# Nanobody design review: a DUF2524 domain-containing protein from Bacillaceae

Target sequence: MATRQSVEDFLAKSSEVYDSASEQYETYLKQEHFNDPEYIEAQVKLEDLVNELNKLTLSANDQQKELLYRTRLQLQSLQNQMILKKSYQK

Starting nanobody (VHH): QVQLVESGGGLVQPGGSLRLSCAASGRLIRFFALNWVRQPPGKGLEWVSGIDLDGSLTVYADSVEGRFTIIRDNDKKMVYLQMTSLKTEDTAVYYCAKDLIFGPELYSYLGSEGQGTQVTVSS

Backbone model:
Amino acid sequence: MATRQSVEDFLAKSSEVYDSASEQYETYLKQEHFNDPEYIEAQVKLEDLVNELNKLTLSANDQQKELLYRTRLQLQSLQNQMILKKSYQK
Amino acid sequence: QVQLVESGGGLVQPGGSLRLSCAASGRLIRFFALNWVRQPPGKGLEWVSGIDLDGSLTVYADSVEGRFTIIRDNDKKMVYLQMTSLKTEDTAVYYCAKDLIFGPELYSYLGSEGQGTQVTVSS
Repeated sequence: MATRQSVEDFLAKSSEVYDSASEQYETYLKQEHFNDPEYIEAQVKLEDLVNELNKLTLSANDQQKELLYRTRLQLQSLQNQMILKKSYQK
Repeated sequence: QVQLVESGGGLVQPGGSLRLSCAASGRLIRFFALNWVRQPPGKGLEWVSGIDLDGSLTVYADSVEGRFTIIRDNDKKMVYLQMTSLKTEDTAVYYCAKDLIFGPELYSYLGSEGQGTQVTVSS
């Protein structure tokens, strides 16, 4: 069951992981070549978050589902950019 | 590693206007939602306004809606808070903060970043 605390803990972790992953992607954009292990690790952490988010959503109330849905969109948007390895200009 | 620097505060009379700026250095901001929070004298942090990654969705605390406008410029790495019809209750240190998403229910785990900028509304 999703609790207020478990959603807050997840959102805090998501912010931390997302910040780190966006930094890896931004480093790629600047250098076009970077340490592949760290980039791959960031992708793995994002995928783990999406899996955890999906489980948390199953027991979330409507307000929590809305917050988790918006979070999923941001996580998956970054995942897609990192897979495509394209410059995001906006 | 985003460093956010607030500026534009000052002393203003009730009914006046002021525009706060938040400059990011070192990183692009297009990946983050951005929020303004404030700390009135002797009180805790209060969420003021938030804006999503591309600026298409803005939200405001009830106490400032219709008077404040949040704006972002991702190319210049800037976020602004345009304040009008200022009241003495708006007196506070204002902070800019980044996060994955935004809104009043999520700011409880946002930390303030930077030194803030003082806004004083006094007759």

The target is a DUF2524 domain-containing protein from Bacillaceae, and the sequence may be one domain of it. The site is helical. It includes an acidic patch (D19, E23 and E26, around S22), the aromatic residues Y18 and Y25, and a leucine-rich stretch bearing L67, R70, Q74, L75 and L78. The nanobody's CDR1 faces the acidic patch and the tyrosines, CDR2 lies near Q74, and CDR3 reaches from S15 across to R70.

Both chains are numbered sequentially, without an antibody numbering scheme, and every mutation is in the nanobody. Each step is compared with the parent sequence, the best design up to that point. All structures and outcomes come from computational prediction, and none is measured.

## CDR1 at the acidic patch

Step 1, L28R, is predicted to improve binding. The leucine rests against target E26 and forms a backbone hydrogen bond with it. Arginine forms a salt bridge with target D19, hydrogen-bonds to the D19 backbone and to S22, and lies along E23 and E26. The nanobody's R27 gives up its own contacts with D19, S22 and E23, so position 28 may simply be the better place from which to present a positive charge. R28 is carried forward.

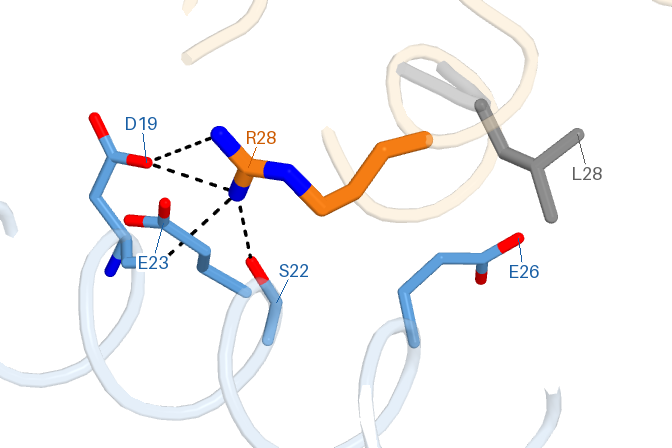
L28R beside target D19, S22, E23 and E26, with the old side chain in gray, the new one in orange and target residues in blue. Dashes in these pictures mark polar contacts in a single prediction; the text counts only contacts that most of the models share.

## CDR3 near target L67 and R70

In step 2, E105S is predicted to impair binding. The glutamate leans on target L67, whereas serine makes no lasting contact, probably because it is too short. Even a charged side chain can offer useful nonpolar surface through its methylene groups. E105 stays.

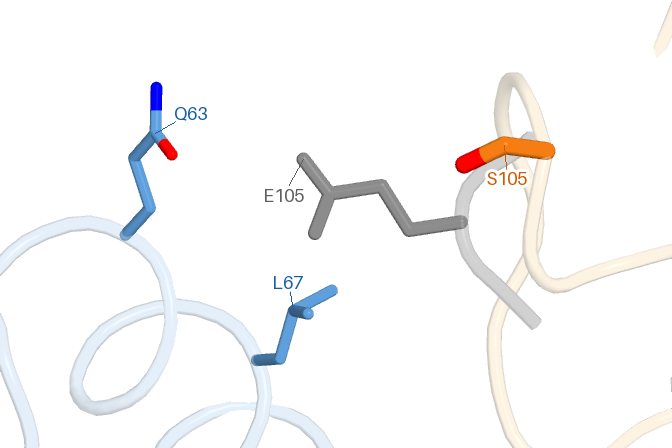
E105S with target Q63 and L67.

With I101F in step 3, the nanobody is predicted to bind more weakly. Isoleucine sits against target R70, while phenylalanine meets L11 and L67 instead. Those hydrophobic partners apparently do not make up for leaving R70, and I101 is retained.

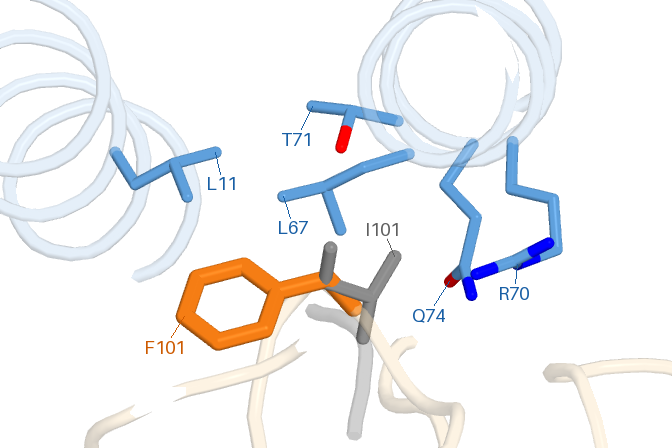
I101F among target L11, L67, R70, T71 and Q74.

## CDR1 along target Y18 to E26

Step 4, F31N, is predicted to be strongly deleterious. The phenylalanine lies against target S22, Y25 and L78 and has a backbone hydrogen bond with Y18. With asparagine, the nanobody cannot be placed reliably, which suggests that a small polar amide is no substitute for a ring spanning these residues. The parent keeps F31.

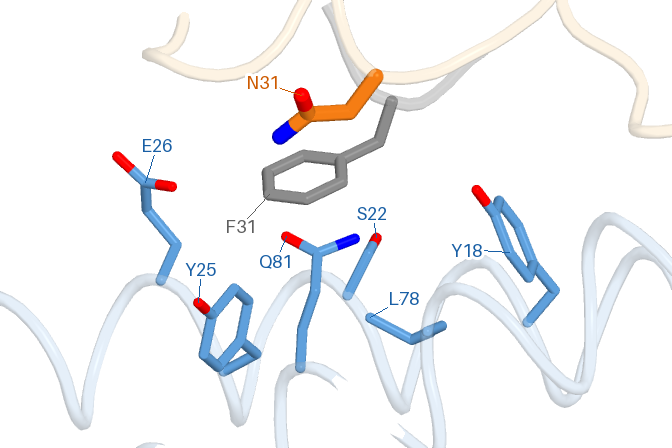
F31N laid onto the parent's pose, near target Y18, S22, Y25 and L78.

Step 5 combines R28S with E105H in CDR3 and is predicted to be neutral. S28 only grazes target E26, and the nanobody's R30 loses its salt bridge to that residue. However, neighbouring R27 takes over the bonds to target D19 and S22, and H105 preserves the contact with target L67. These may cushion the loss of R28, though the two mutations' effects cannot be separated. Neither is kept.

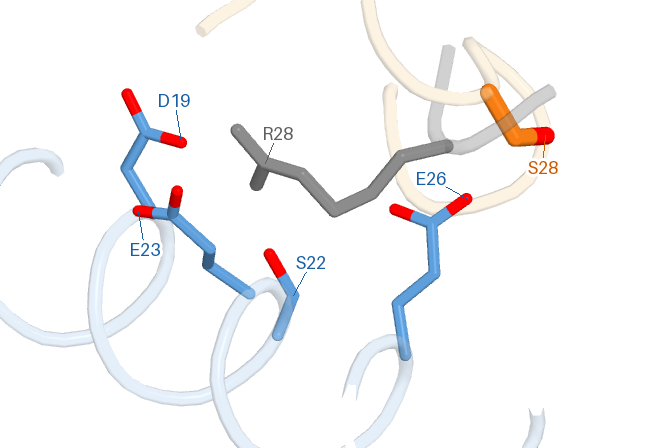
R28S with target D19, S22, E23 and E26.

F31H, in step 6, is predicted to weaken binding greatly and is dropped. No dependable binding mode emerges. Histidine keeps a flat ring but is smaller and more polar, so the surface of target Y25 and L78 seems to need hydrophobic bulk as well.

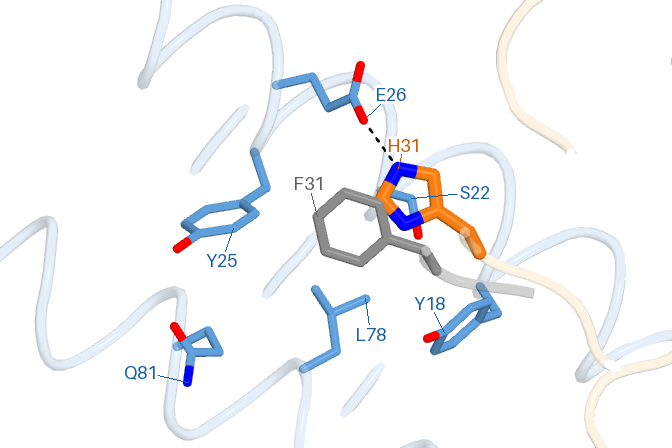
F31H near target Y18, S22, Y25 and L78.

Step 7, R28H, is predicted to impair binding. Histidine touches target E26 but loses D19 and S22, which the nanobody's R27 again picks up. Its R30 also loses the salt bridge to target E26, and L100 leaves target S15. Substitution by R27 therefore does not guarantee a neutral result, and R28 stays.

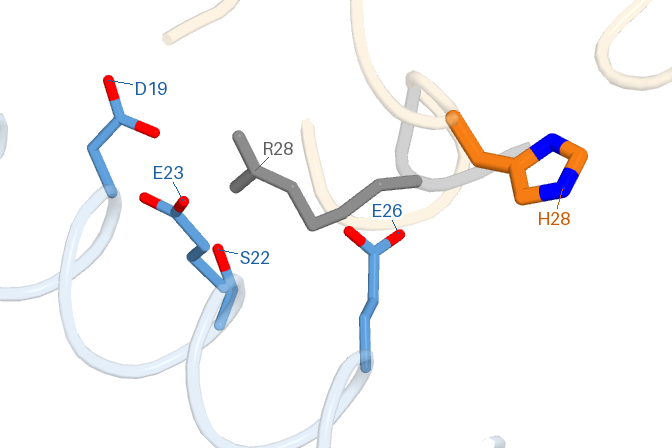
R28H beside target D19, S22, E23 and E26.

## CDR3 and the acidic patch

In step 8, F102W is predicted to be severely deleterious. The parent's F102 has a backbone hydrogen bond with target R70, and the variant's placement is uncertain. Tryptophan could in principle make the same bond, so that contact does not explain the result, although the larger ring may lack room. F102 remains.

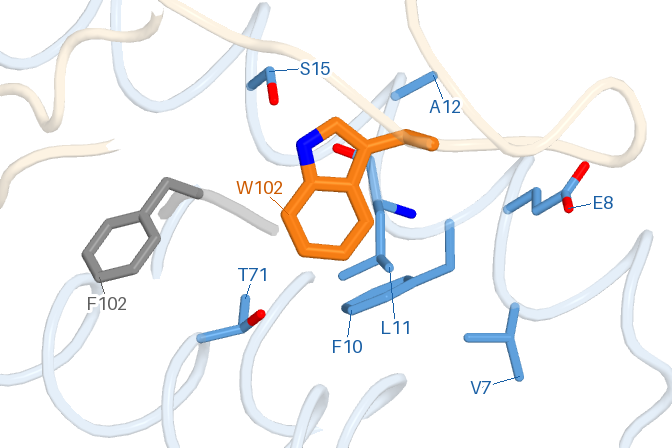
F102W laid onto the parent's pose, near target E8, L11, S15 and T71.

The R28Y variant of step 9 is predicted to bind much more weakly and is set aside. Tyrosine contacts only target E26, and this time the nanobody's R27 does not recover the bonds to D19 and S22. Losing them outright plausibly outweighs a new contact between nanobody Y109 and target R4.

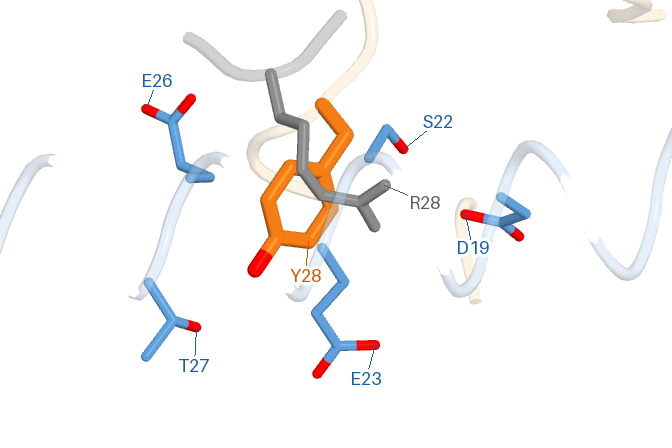
R28Y with target D19, S22, E23, E26 and T27.

Step 10, K98Y at the base of CDR3, is predicted to impair binding sharply. Lysine forms a salt bridge with target D19, while the tyrosine variant has no well-defined position on the target. Lost charge, added bulk or both could be responsible. K98 is kept.

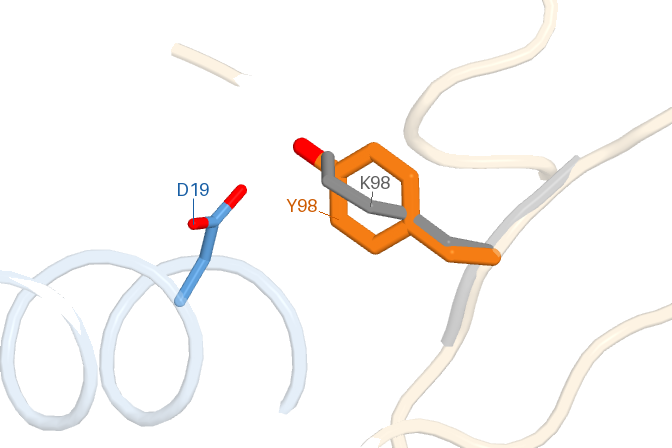
K98Y laid onto the parent's pose, beside target D19.

## CDR2 near target Q74

L53P, in step 11, is predicted to be beneficial. Leucine only brushes target Y18 and Q74, and proline just skims Q74, so direct contacts do not account for the gain. Proline restricts the backbone and may hold CDR2 in a favorable shape. P53 joins R28 in the parent sequence.

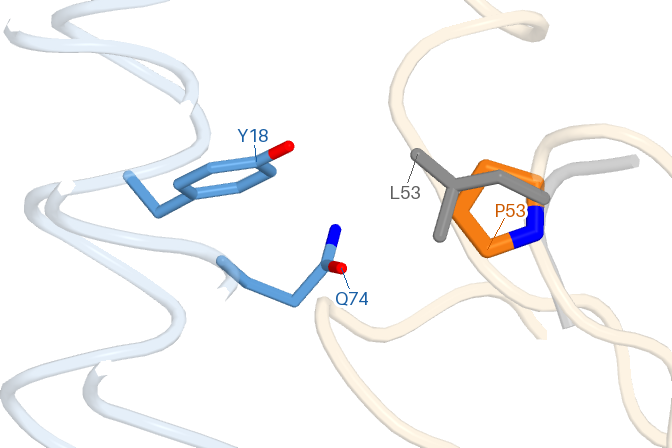
L53P with target Y18 and Q74.

## CDR1 and CDR3 around target S15 and Y18

Step 12 pairs F31S with Y109K in CDR3, and the variant is predicted to bind far more weakly. In the parent, F31 lies against target Y18, S22 and Y25, and Y109 against A12. The double mutant yields no trustworthy complex. The earlier results at position 31 make serine a likely cause, but lysine may contribute. Neither is adopted.

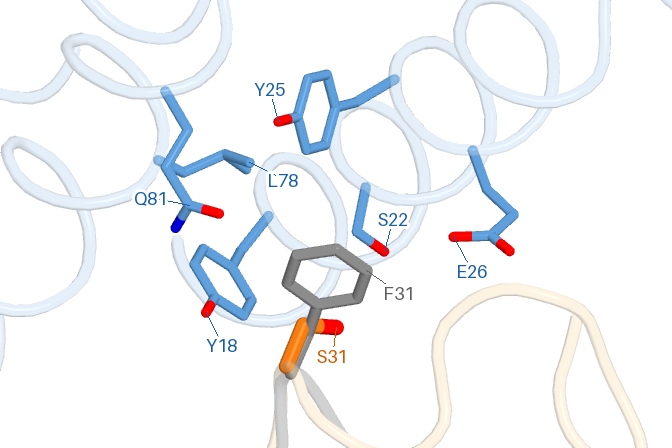
F31S laid onto the parent's pose, near target Y18, S22, Y25 and L78.

In step 13, D99E is predicted to be strongly deleterious. Aspartate hydrogen-bonds to target S15, and with glutamate the binding mode becomes unclear. The charge is unchanged, which suggests that an extra methylene fits poorly at the interface or within the loop. D99 stays.

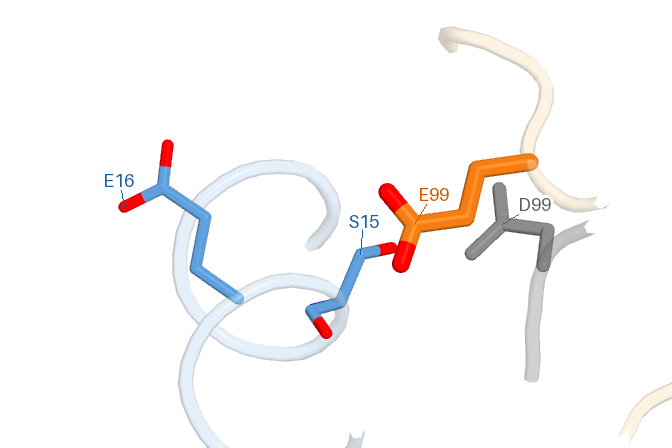
D99E laid onto the parent's pose, beside target S15 and E16.

Step 14 tries F31H on the P53 parent, where it is predicted to impair binding severely. The phenylalanine's contacts with target Y18, S22 and Y25 give way to an uncertain placement. The change in CDR2 has evidently not relaxed the preference for a hydrophobic ring, and F31 remains.

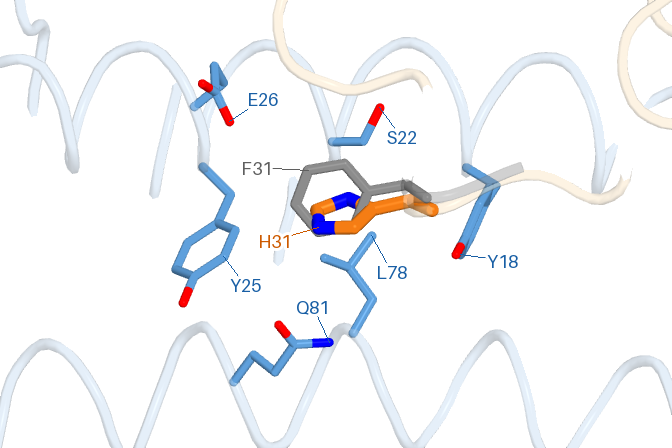
F31H laid onto the parent's pose, with target Y18, S22, Y25 and L78.

With L100N in step 15, the nanobody is predicted to bind much more weakly. Leucine nestles between target S14, S15 and Y18 on one side and T71, Q74 and L75 on the other. Asparagine is of similar shape but gives no reliable complex, probably because burying an amide there is costly. It is not kept.

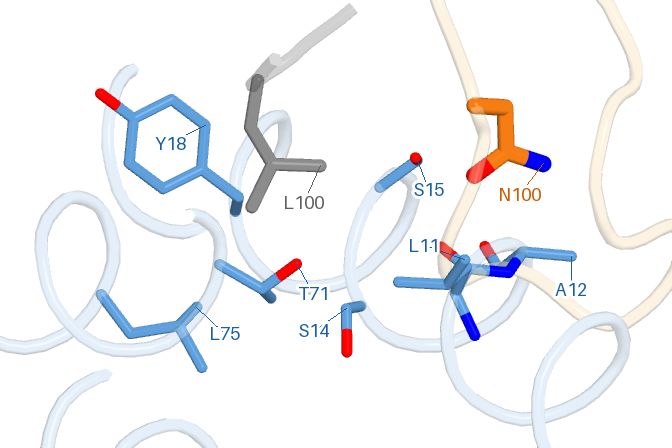
L100N laid onto the parent's pose, among target S14, S15, Y18, T71 and L75.

## The acidic patch and the leucine-rich stretch

Step 16 applies R28H to the P53 parent and is predicted to leave binding about the same. Histidine lacks arginine's salt bridge, but here it hydrogen-bonds to target D19 and stays against S22, E23 and E26. The nanobody's R27 gains contact with target E26 and K30, and F31 with L78, while D99 loses its bond to S15. Fuller coverage of the patch may explain the difference from step 7, a reminder that a mutation's effect depends on its background. The parent retains R28.

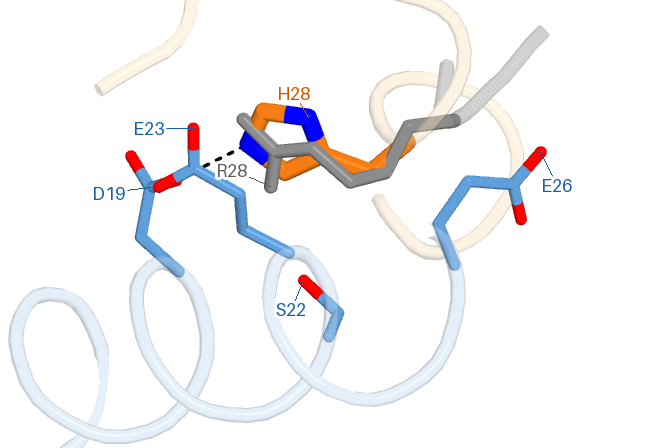
R28H with target D19, S22, E23 and E26.

I101P, in step 17, is predicted to be highly deleterious and is discarded. Isoleucine's contact with target R70 dwindles to a faint touch, and the nanobody binds in a different orientation in the model. Proline may distort CDR3 next to F102, which also engages R70 in the parent.

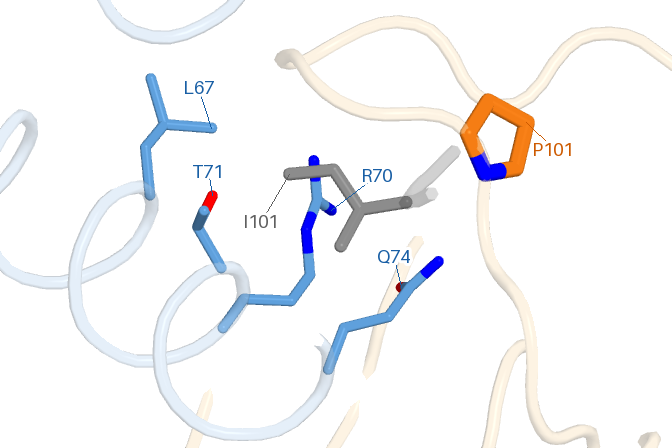
I101P near target L67, R70, T71 and Q74.

Step 18 combines L100I with Y109W, and the variant is predicted to bind more tightly. I100 keeps target Y18, Q74 and L75 but lets go of S14, S15 and T71. W109 loses the tyrosine's contact with target A12 and finds no stable partner. Meanwhile, nanobody F31 settles against target L78 and P53 against Q74, so the interface may seat better overall. Neither mutation is tested alone, and both are carried forward.

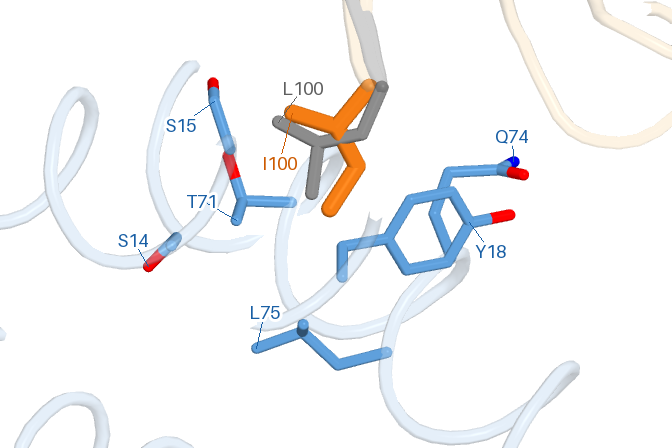
L100I among target S14, S15, Y18, T71, Q74 and L75.

Step 19 combines R28G with I101L and is predicted to impair binding greatly. Glycine forfeits the bonds to target D19 and S22, leaving only glancing contact with S22 and E26. L101 keeps target R70 but loses L67. The nanobody shifts, taking P53 off target Q74 and I100 off L75. Lost charge, a looser CDR1 or altered branching at 101 could each contribute, and neither mutation is kept.

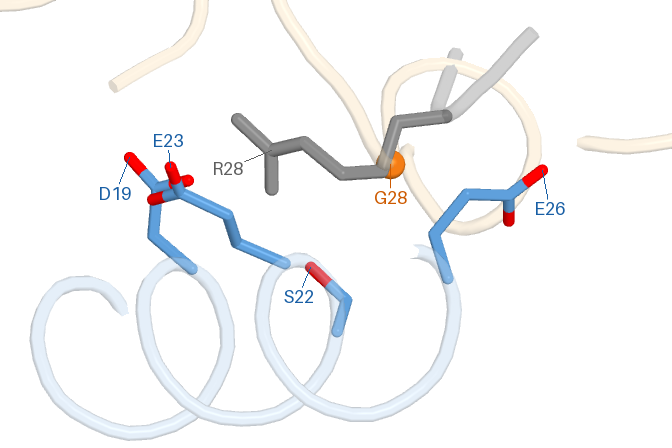
R28G beside target D19, S22, E23 and E26.

## The whole interface

The best design is that of step 18, carrying L28R, L53P, L100I and Y109W. It is predicted to bind far more tightly than the start, and its interface is modelled with moderate confidence.

Final nanobody: QVQLVESGGGLVQPGGSLRLSCAASGRRIRFFALNWVRQPPGKGLEWVSGIDPDGSLTVYADSVEGRFTIIRDNDKKMVYLQMTSLKTEDTAVYYCAKDIIFGPELYSWLGSEGQGTQVTVSS

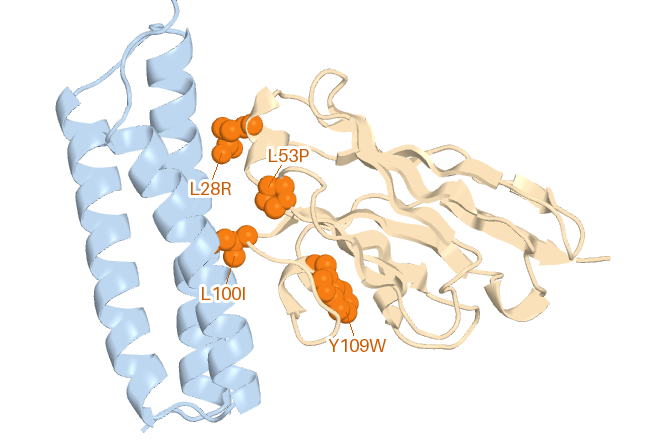
The final complex, with the target in pale blue, the nanobody in pale orange and side chains that differ from the start as orange spheres.

The predictions favor positive charge facing the target's acidic patch: nanobody R28 and K98 pair with D19, and R27 and R30 with E26. No residue tried at 28 surpasses arginine, although histidine matches it in one background, as does serine when paired with E105H.

They also favor well-fitted hydrophobic side chains: phenylalanine at 31 against target Y18, Y25 and L78, isoleucine or leucine at 100 against Y18, Q74 and L75, and isoleucine at 101 against L67 and R70. Around these, the preferred nanobody residues are proline at 53, aspartate at 99, phenylalanine at 102 and a side chain at 105 long enough to reach target L67. The value of W109 alone is unresolved.

The predictions argue against polar residues at 31 or 100, tyrosine at 28 or 98, and proline or phenylalanine at 101. Even conservative enlargements at 99 and 102 are expected to weaken binding greatly.